The target is the bacterial hydrogenase maturation factor HypA.

Target sequence: MHETGIAAEILDIAEREAARRGAASIAAISIQVGDLSGVVAEALEFAFEALAAGTPAAGTRLNIQKIPVRARCPHCRSEVLPGHDLVLWCPDCGLPLDVIAGRELQVQSLELVEAQ

Starting binder sequence: SGGGSLSPAELFAEFLRIRKLLEEEFEKRMGDAEEITPEDVMYFLNFIYYHLDQLGVTDADEAQLKRVIFAELKKRIKEFVKEQKAKKAAKAQ

In silico complex, binder last:
Amino acid sequence: MHETGIAAEILDIAEREAARRGAASIAAISIQVGDLSGVVAEALEFAFEALAAGTPAAGTRLNIQKIPVRARCPHCRSEVLPGHDLVLWCPDCGLPLDVIAGRELQVQSLELVEAQ
Amino acid sequence: SGGGSLSPAELFAEFLRIRKLLEEEFEKRMGDAEEITPEDVMYFLNFIYYHLDQLGVTDADEAQLKRVIFAELKKRIKEFVKEQKAKKAAKAQ
């Protein structure tokens, strides 16, 4: 997984939205990155900073909200926190858990700077 | 094969190997430089990805290695910027 492709997509989304709204620049982009997304926040920050240079997004803050794994047993219907080893089977019945959070990879919001 | 999991010792060995390669490449590229540019950052990103892609490890092991290796790059860039700032301050005296 190369975070450069993801950073390029984020930048494209942000630039299109800024242009649509007539913004002077982009102050911040907030994204959600789940623990199960395969994306490493540190690598994404580096890739974004490098790709944003020389664009209207230069100097834009990239706010990454890390979303922990949350899962629910489909039989017991209870929420199970997988812990640090990320075991995704129900401890009571052994069925695979339904992941209800932790796979996010999405732009949550943009903070734009209005033209004066 | 489908990218077997590395033991903790094997992951640590791969981290140390890539860290050493990155340290050497940083000095090679930045030894005479007065500043670091976006092109330099992109160069180091691609250098790290090249060496990670060669390992053929699981996605989980790759993510763990990325986390620690990019932390090392961040640390080294901060050190480089601090070094250049100190050189400029000494020269102004």

All structures and binding effects described here were predicted by computation, and none was measured in a laboratory.

The first step was p.Arg67Tyr, in the binder's third helix, where the arginine only grazed the target's Val40 and Glu42. Predicted affinity fell. The variant could not be placed reliably on the target, and such faint original contacts offered little explanation.

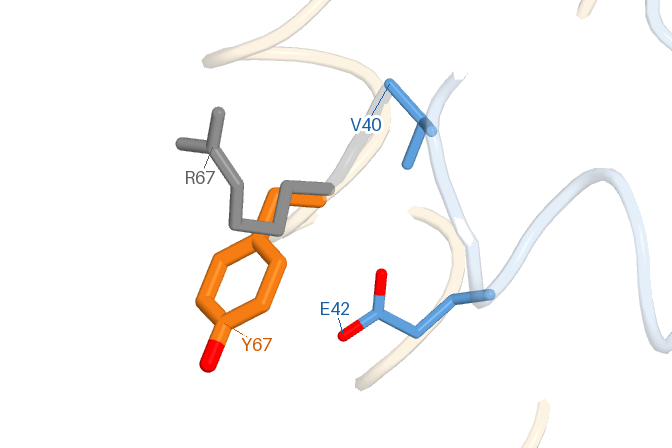
The p.Arg67Tyr variant laid onto the earlier design's pose near target Val40 and Glu42, with the old side chain gray, the new one orange and target residues blue. The close-ups each come from a single predicted structure, whose polar contacts are dashed; the text counts only contacts that most of the models share.

Next door, p.Lys66Asn replaced a binder lysine that formed a salt bridge with target Glu3, hydrogen-bonded to the backbone of Met1 and lay against Glu3 and Val40. The predicted effect was strongly negative, and no dependable binding mode emerged. Asparagine, short and neutral, probably lacked both the reach and the charge for this site.

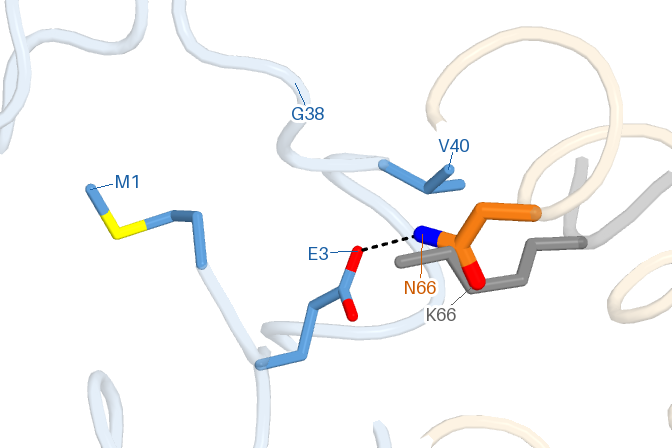
The p.Lys66Asn swap with target Met1, Glu3, Gly38 and Val40.

In the binder's second helix, p.Tyr49Leu removed a tyrosine that rested on target His2 and hydrogen-bonded to both the side chain and backbone of Glu3. Predicted affinity fell, leaving the binder's position uncertain. Leucine has neither a ring nor a hydroxyl, so it presumably could not engage the target's polar N-terminus in the same way.

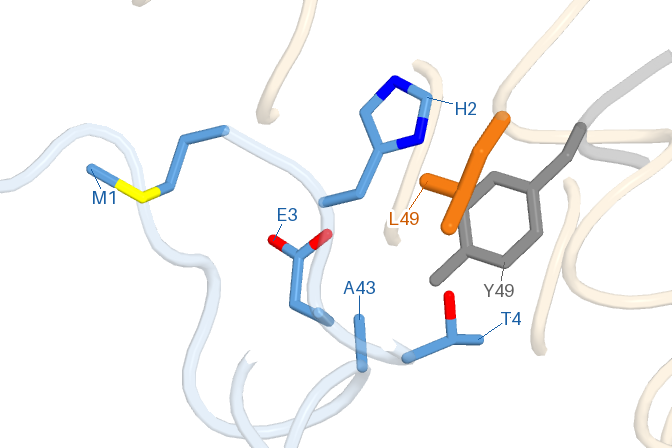
The p.Tyr49Leu swap with target Met1, His2, Glu3, Thr4 and Ala43.

The following step paired p.Tyr49Thr with p.Lys74Tyr, changing that same tyrosine and a third-helix lysine that leaned on target Phe46. Predicted affinity fell steeply, and the complex was poorly defined. Threonine's hydroxyl may have been too close to the helix to reach Glu3, although the two swaps could not be judged separately.

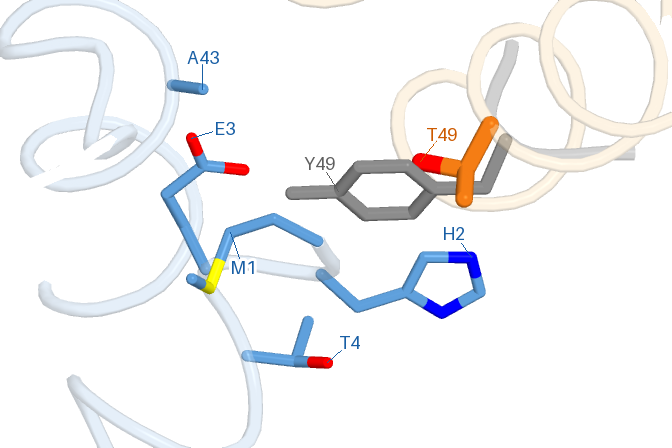
The p.Tyr49Thr swap, with the variant laid onto the earlier design's pose, near target Met1, His2, Glu3, Thr4 and Ala43.

Two swaps also came together in p.Pro38Leu and p.Ala63Pro. The second-helix proline had touched target Ala53, while the third-helix alanine had just brushed Val40. Their joint predicted effect was strongly negative, with no trustworthy model of the complex. A proline, unable to donate a backbone hydrogen bond, may have distorted the third helix, but the leucine could also have contributed.

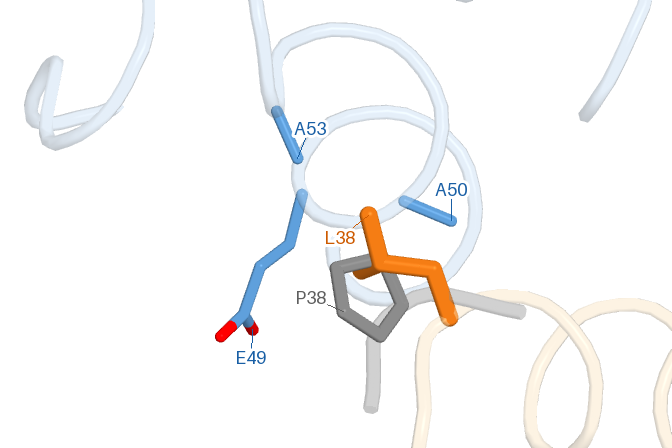
The p.Pro38Leu swap with target Glu49, Ala50 and Ala53.

The swap p.Leu45Phe enlarged a second-helix residue that sat against target Phe46 and Ala47. Predicted affinity rose, and this variant became the parent sequence. The phenylalanine kept both contacts and reached Thr4 as well. Binder Tyr49 also came to rest on Thr4 and bonded to its backbone, while binder Lys66 gained a hydrogen bond to the backbone of Gly38. The ring seems to have filled the space between the target's helices more completely, helping the polar contacts settle.

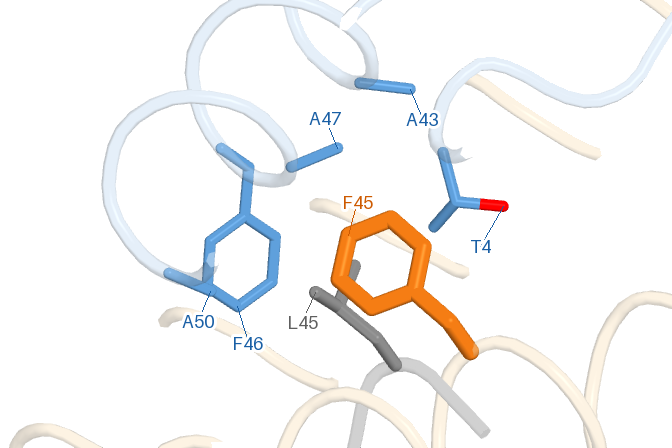
The p.Leu45Phe swap with target Thr4, Ala43, Phe46, Ala47 and Ala50.

On this background, p.Arg67Tyr was tried again, the arginine now lying against target Val40. The predicted effect was negative. Tyrosine touched both Val40 and Glu42, so a wider contact was not enough. Losing a positive charge near the acidic Glu42 may have mattered, although the arginine had formed no salt bridge there.

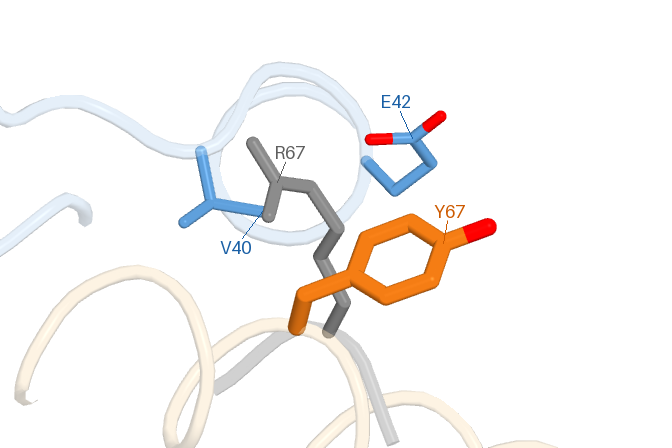
The p.Arg67Tyr swap with target Val40 and Glu42.

Two third-helix lysines were then exchanged through p.Lys66Arg and p.Lys74Leu. The former had engaged target Met1, Glu3, Gly38 and Val40, and the latter Phe46. Predicted affinity fell. Arg66 kept the Glu3 salt bridge and the Gly38 bond but lost the Met1 bond and the packing against Glu3 and Val40. Leu74 touched Glu42 and Phe46. Binder Pro38 and Phe45 picked up target Ala50 and Ala43, respectively, while binder Leu73 left Phe46. Charge alone may not have sufficed at position 66, though neither swap was isolated.

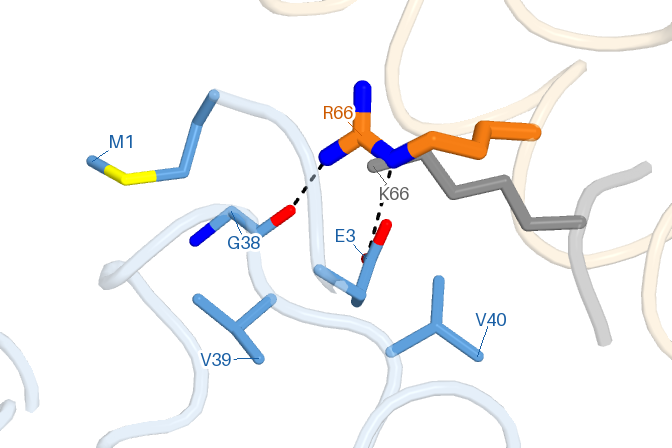
The p.Lys66Arg swap with target Met1, Glu3, Gly38, Val39 and Val40.

With p.Arg67Pro, the binder arginine resting on target Val40 gave way to proline. A large fall in predicted affinity followed, and the binder had no reliable placement. Disruption of the third helix, right beside Lys66, was a likelier cause than the loss of one modest contact.

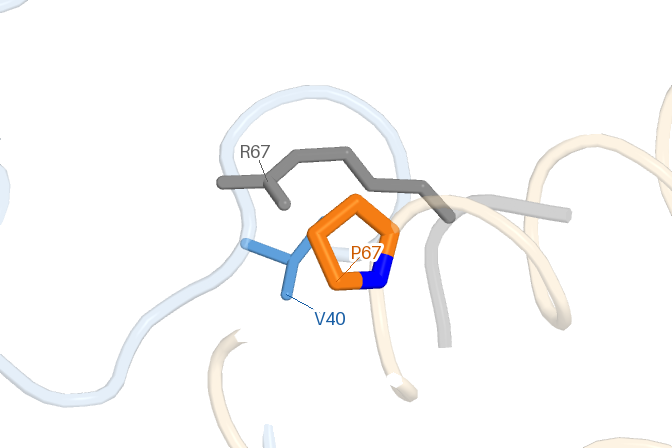
The p.Arg67Pro swap with target Val40.

The next step combined p.Phe44Leu and p.Phe45Met in the second helix. Binder Phe44 had no persistent contact with the target, whereas Phe45 lay against Thr4, Phe46 and Ala47. The predicted effect was negative. Leu44 likewise made no lasting contact, and Met45 kept all three partners and added Ala43, but binder Tyr49 lost its bond to the Thr4 backbone. Flexible methionine may have supported the tyrosine less well, although position 44 could have played a part.

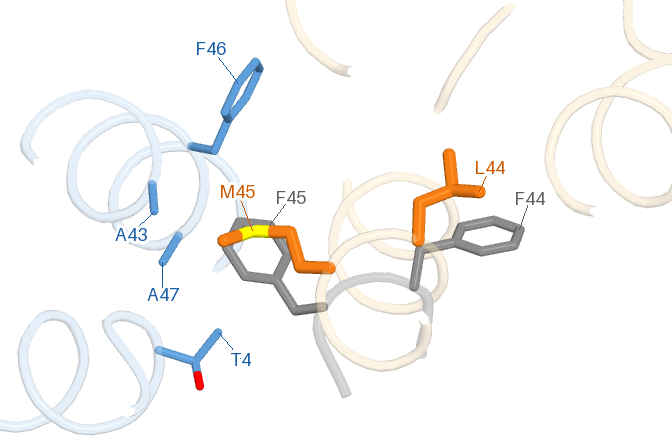
The p.Phe45Met and p.Phe44Leu swaps with target Thr4, Ala43, Phe46 and Ala47.

Earlier in that helix, p.Met42Gln altered a side chain that now touched target Thr4 and Leu51. Predicted affinity dropped sharply, and no convincing complex was obtained. Glutamine is similar in length to methionine, which suggested that its polar amide was unsuited to the hydrophobic surface of Leu51.

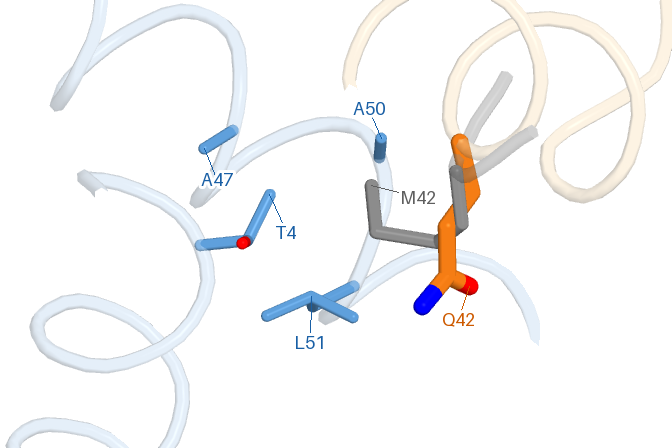
The p.Met42Gln swap with target Thr4, Ala47, Ala50 and Leu51.

Two tyrosines entered the third helix through p.Lys66Tyr and p.Leu73Tyr, replacing the lysine paired with target Glu3 and a leucine that met Phe46. The predicted effect was strongly negative, and the binding mode was unresolved. Removal of the salt bridge was a plausible cause, as with asparagine, but added bulk at position 73 could not be excluded.

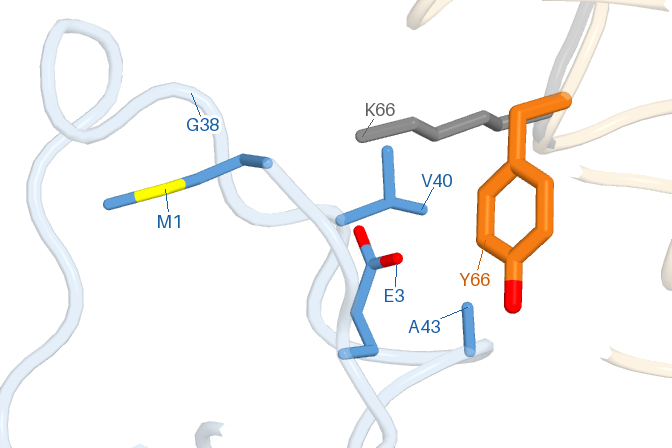
The p.Lys66Tyr swap, with the variant laid onto the earlier design's pose, near target Met1, Glu3, Gly38, Val40 and Ala43.

The swaps p.Phe12Glu and p.Pro38Ser followed. Phe12, in the binder's first helix, had no sustained target contact, and Pro38 by now only skimmed target Ala50 and Ala53. Predicted affinity rose, and the pair was carried into the parent sequence. Ser38 formed a hydrogen bond to the backbone of Ala50, while Glu12 stayed out of the interface. That bond offered a reasonable explanation, but an indirect contribution from the glutamate remained possible.

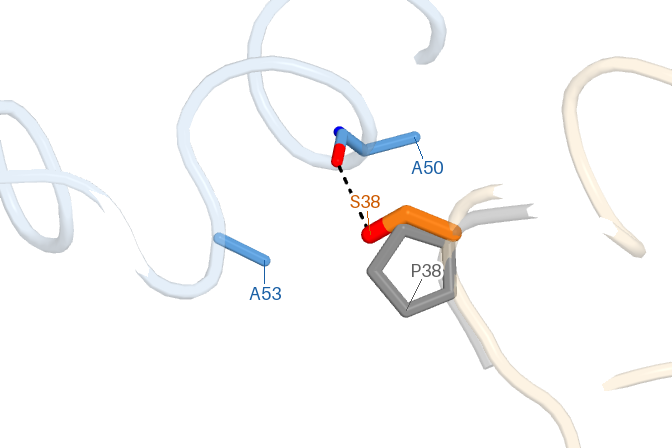
The p.Pro38Ser swap with target Ala50 and Ala53.

Binder Tyr49, which lay against target His2 and Thr4 and hydrogen-bonded to Glu3 and Thr4, was next changed by p.Tyr49Arg. Predicted affinity fell markedly, and the complex could not be modelled with confidence. Arginine might in principle pair with Glu3, but the site apparently preferred a rigid ring with a hydroxyl at its tip.

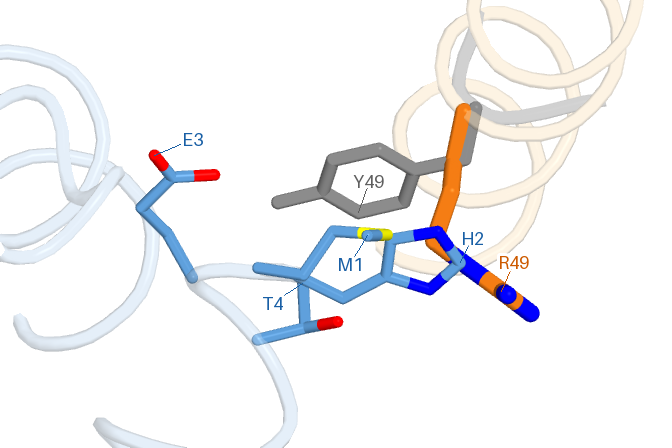
The p.Tyr49Arg variant laid onto the earlier design's pose near target Met1, His2, Glu3 and Thr4.

Together, p.Tyr49Leu and p.Lys66Ile made aliphatic the two binder residues that bonded to target Glu3 and the nearby backbone. The predicted effect was strongly negative, again without a well-defined complex. Neither new side chain could form hydrogen bonds or a salt bridge, which probably left the target's N-terminus short of partners.

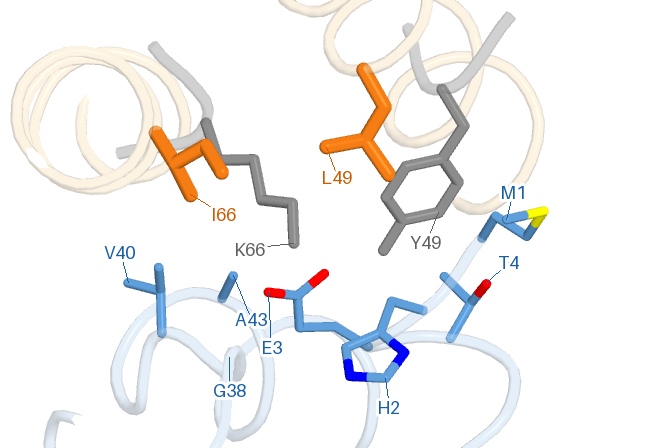
The p.Lys66Ile and p.Tyr49Leu swaps with target Met1, His2, Glu3, Thr4, Gly38, Val40 and Ala43.

Another step applied p.Phe45Met alone, removing the binder ring that contacted target Thr4, Phe46 and Ala47. The fall in predicted affinity was large. Methionine again kept these partners and added Ala43, and binder Phe70 gained contact with Phe46, but binder Tyr49 lost both its packing on Thr4 and its bond to that backbone. This supported the inference that the ring at position 45 helped seat the tyrosine. The contacts did not clearly explain why the fall exceeded that of the earlier pair, made on a different parent sequence.

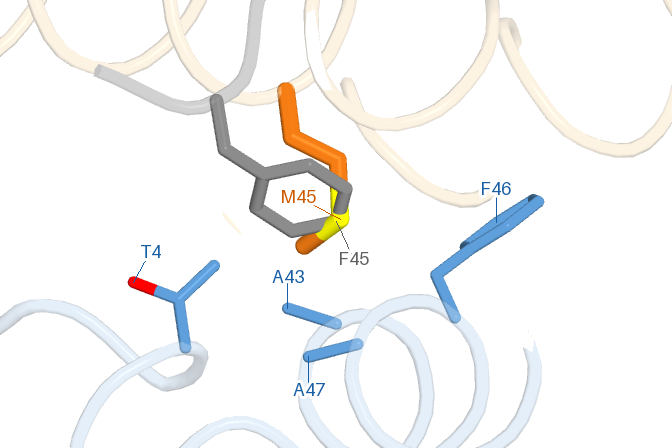
The p.Phe45Met swap with target Thr4, Ala43, Phe46 and Ala47.

In the third helix, p.Asp59Leu replaced a binder aspartate that had no stable contact with the target. The predicted effect was positive, and the swap was kept. Leucine settled against target Leu36 and Gly38, and binder Ala60 gained contact with Leu86. A hydrophobic side chain probably suited this loop surface better than a charged one, extending the interface.

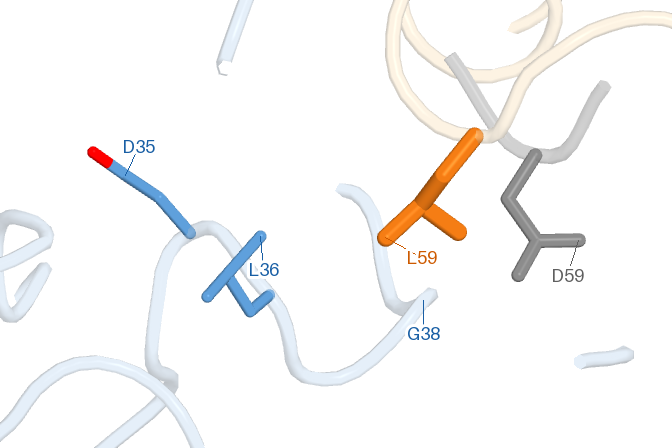
The p.Asp59Leu swap with target Asp35, Leu36 and Gly38.

That variant was the best design overall, carrying p.Phe12Glu, p.Pro38Ser, p.Leu45Phe and p.Asp59Leu. Its predicted affinity was far above that of the starting binder, and its interface was modelled with confidence.

Final binder sequence: SGGGSLSPAELEAEFLRIRKLLEEEFEKRMGDAEEITSEDVMYFFNFIYYHLDQLGVTLADEAQLKRVIFAELKKRIKEFVKEQKAKKAAKAQ

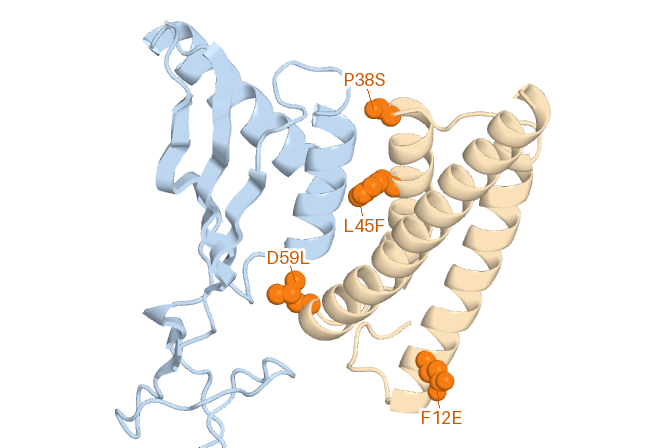
The final complex, with the target pale blue, the binder pale orange and side chains that differ from the start shown as orange spheres.

The predictions favored a binder that met HypA's N-terminus with well-placed polar groups: tyrosine at binder position 49 for target His2, Glu3 and Thr4, and lysine at 66 for Glu3 and the backbones of Met1 and Gly38. Beside these, they favored hydrophobic packing, with phenylalanine at 45 against target Thr4, Phe46 and Ala47, and methionine at 42 against Thr4 and Leu51. Binder Val41, Phe70, Leu73, Lys74 and Ile77 surrounded target Phe46, and binder Asp53 bonded to His2, though none of these was varied alone.

At the margins, the predictions favored leucine at binder position 59 against the target's Leu36 loop, arginine at 67, and serine at 38, the last tested only alongside Glu12. They disfavored proline within the third helix, a polar amide at 42, methionine in place of the ring at 45, and every variant that replaced Tyr49 or Lys66. Extra contacts did not raise predicted affinity when the hydrogen bonds to the target's N-terminus were lost along the way.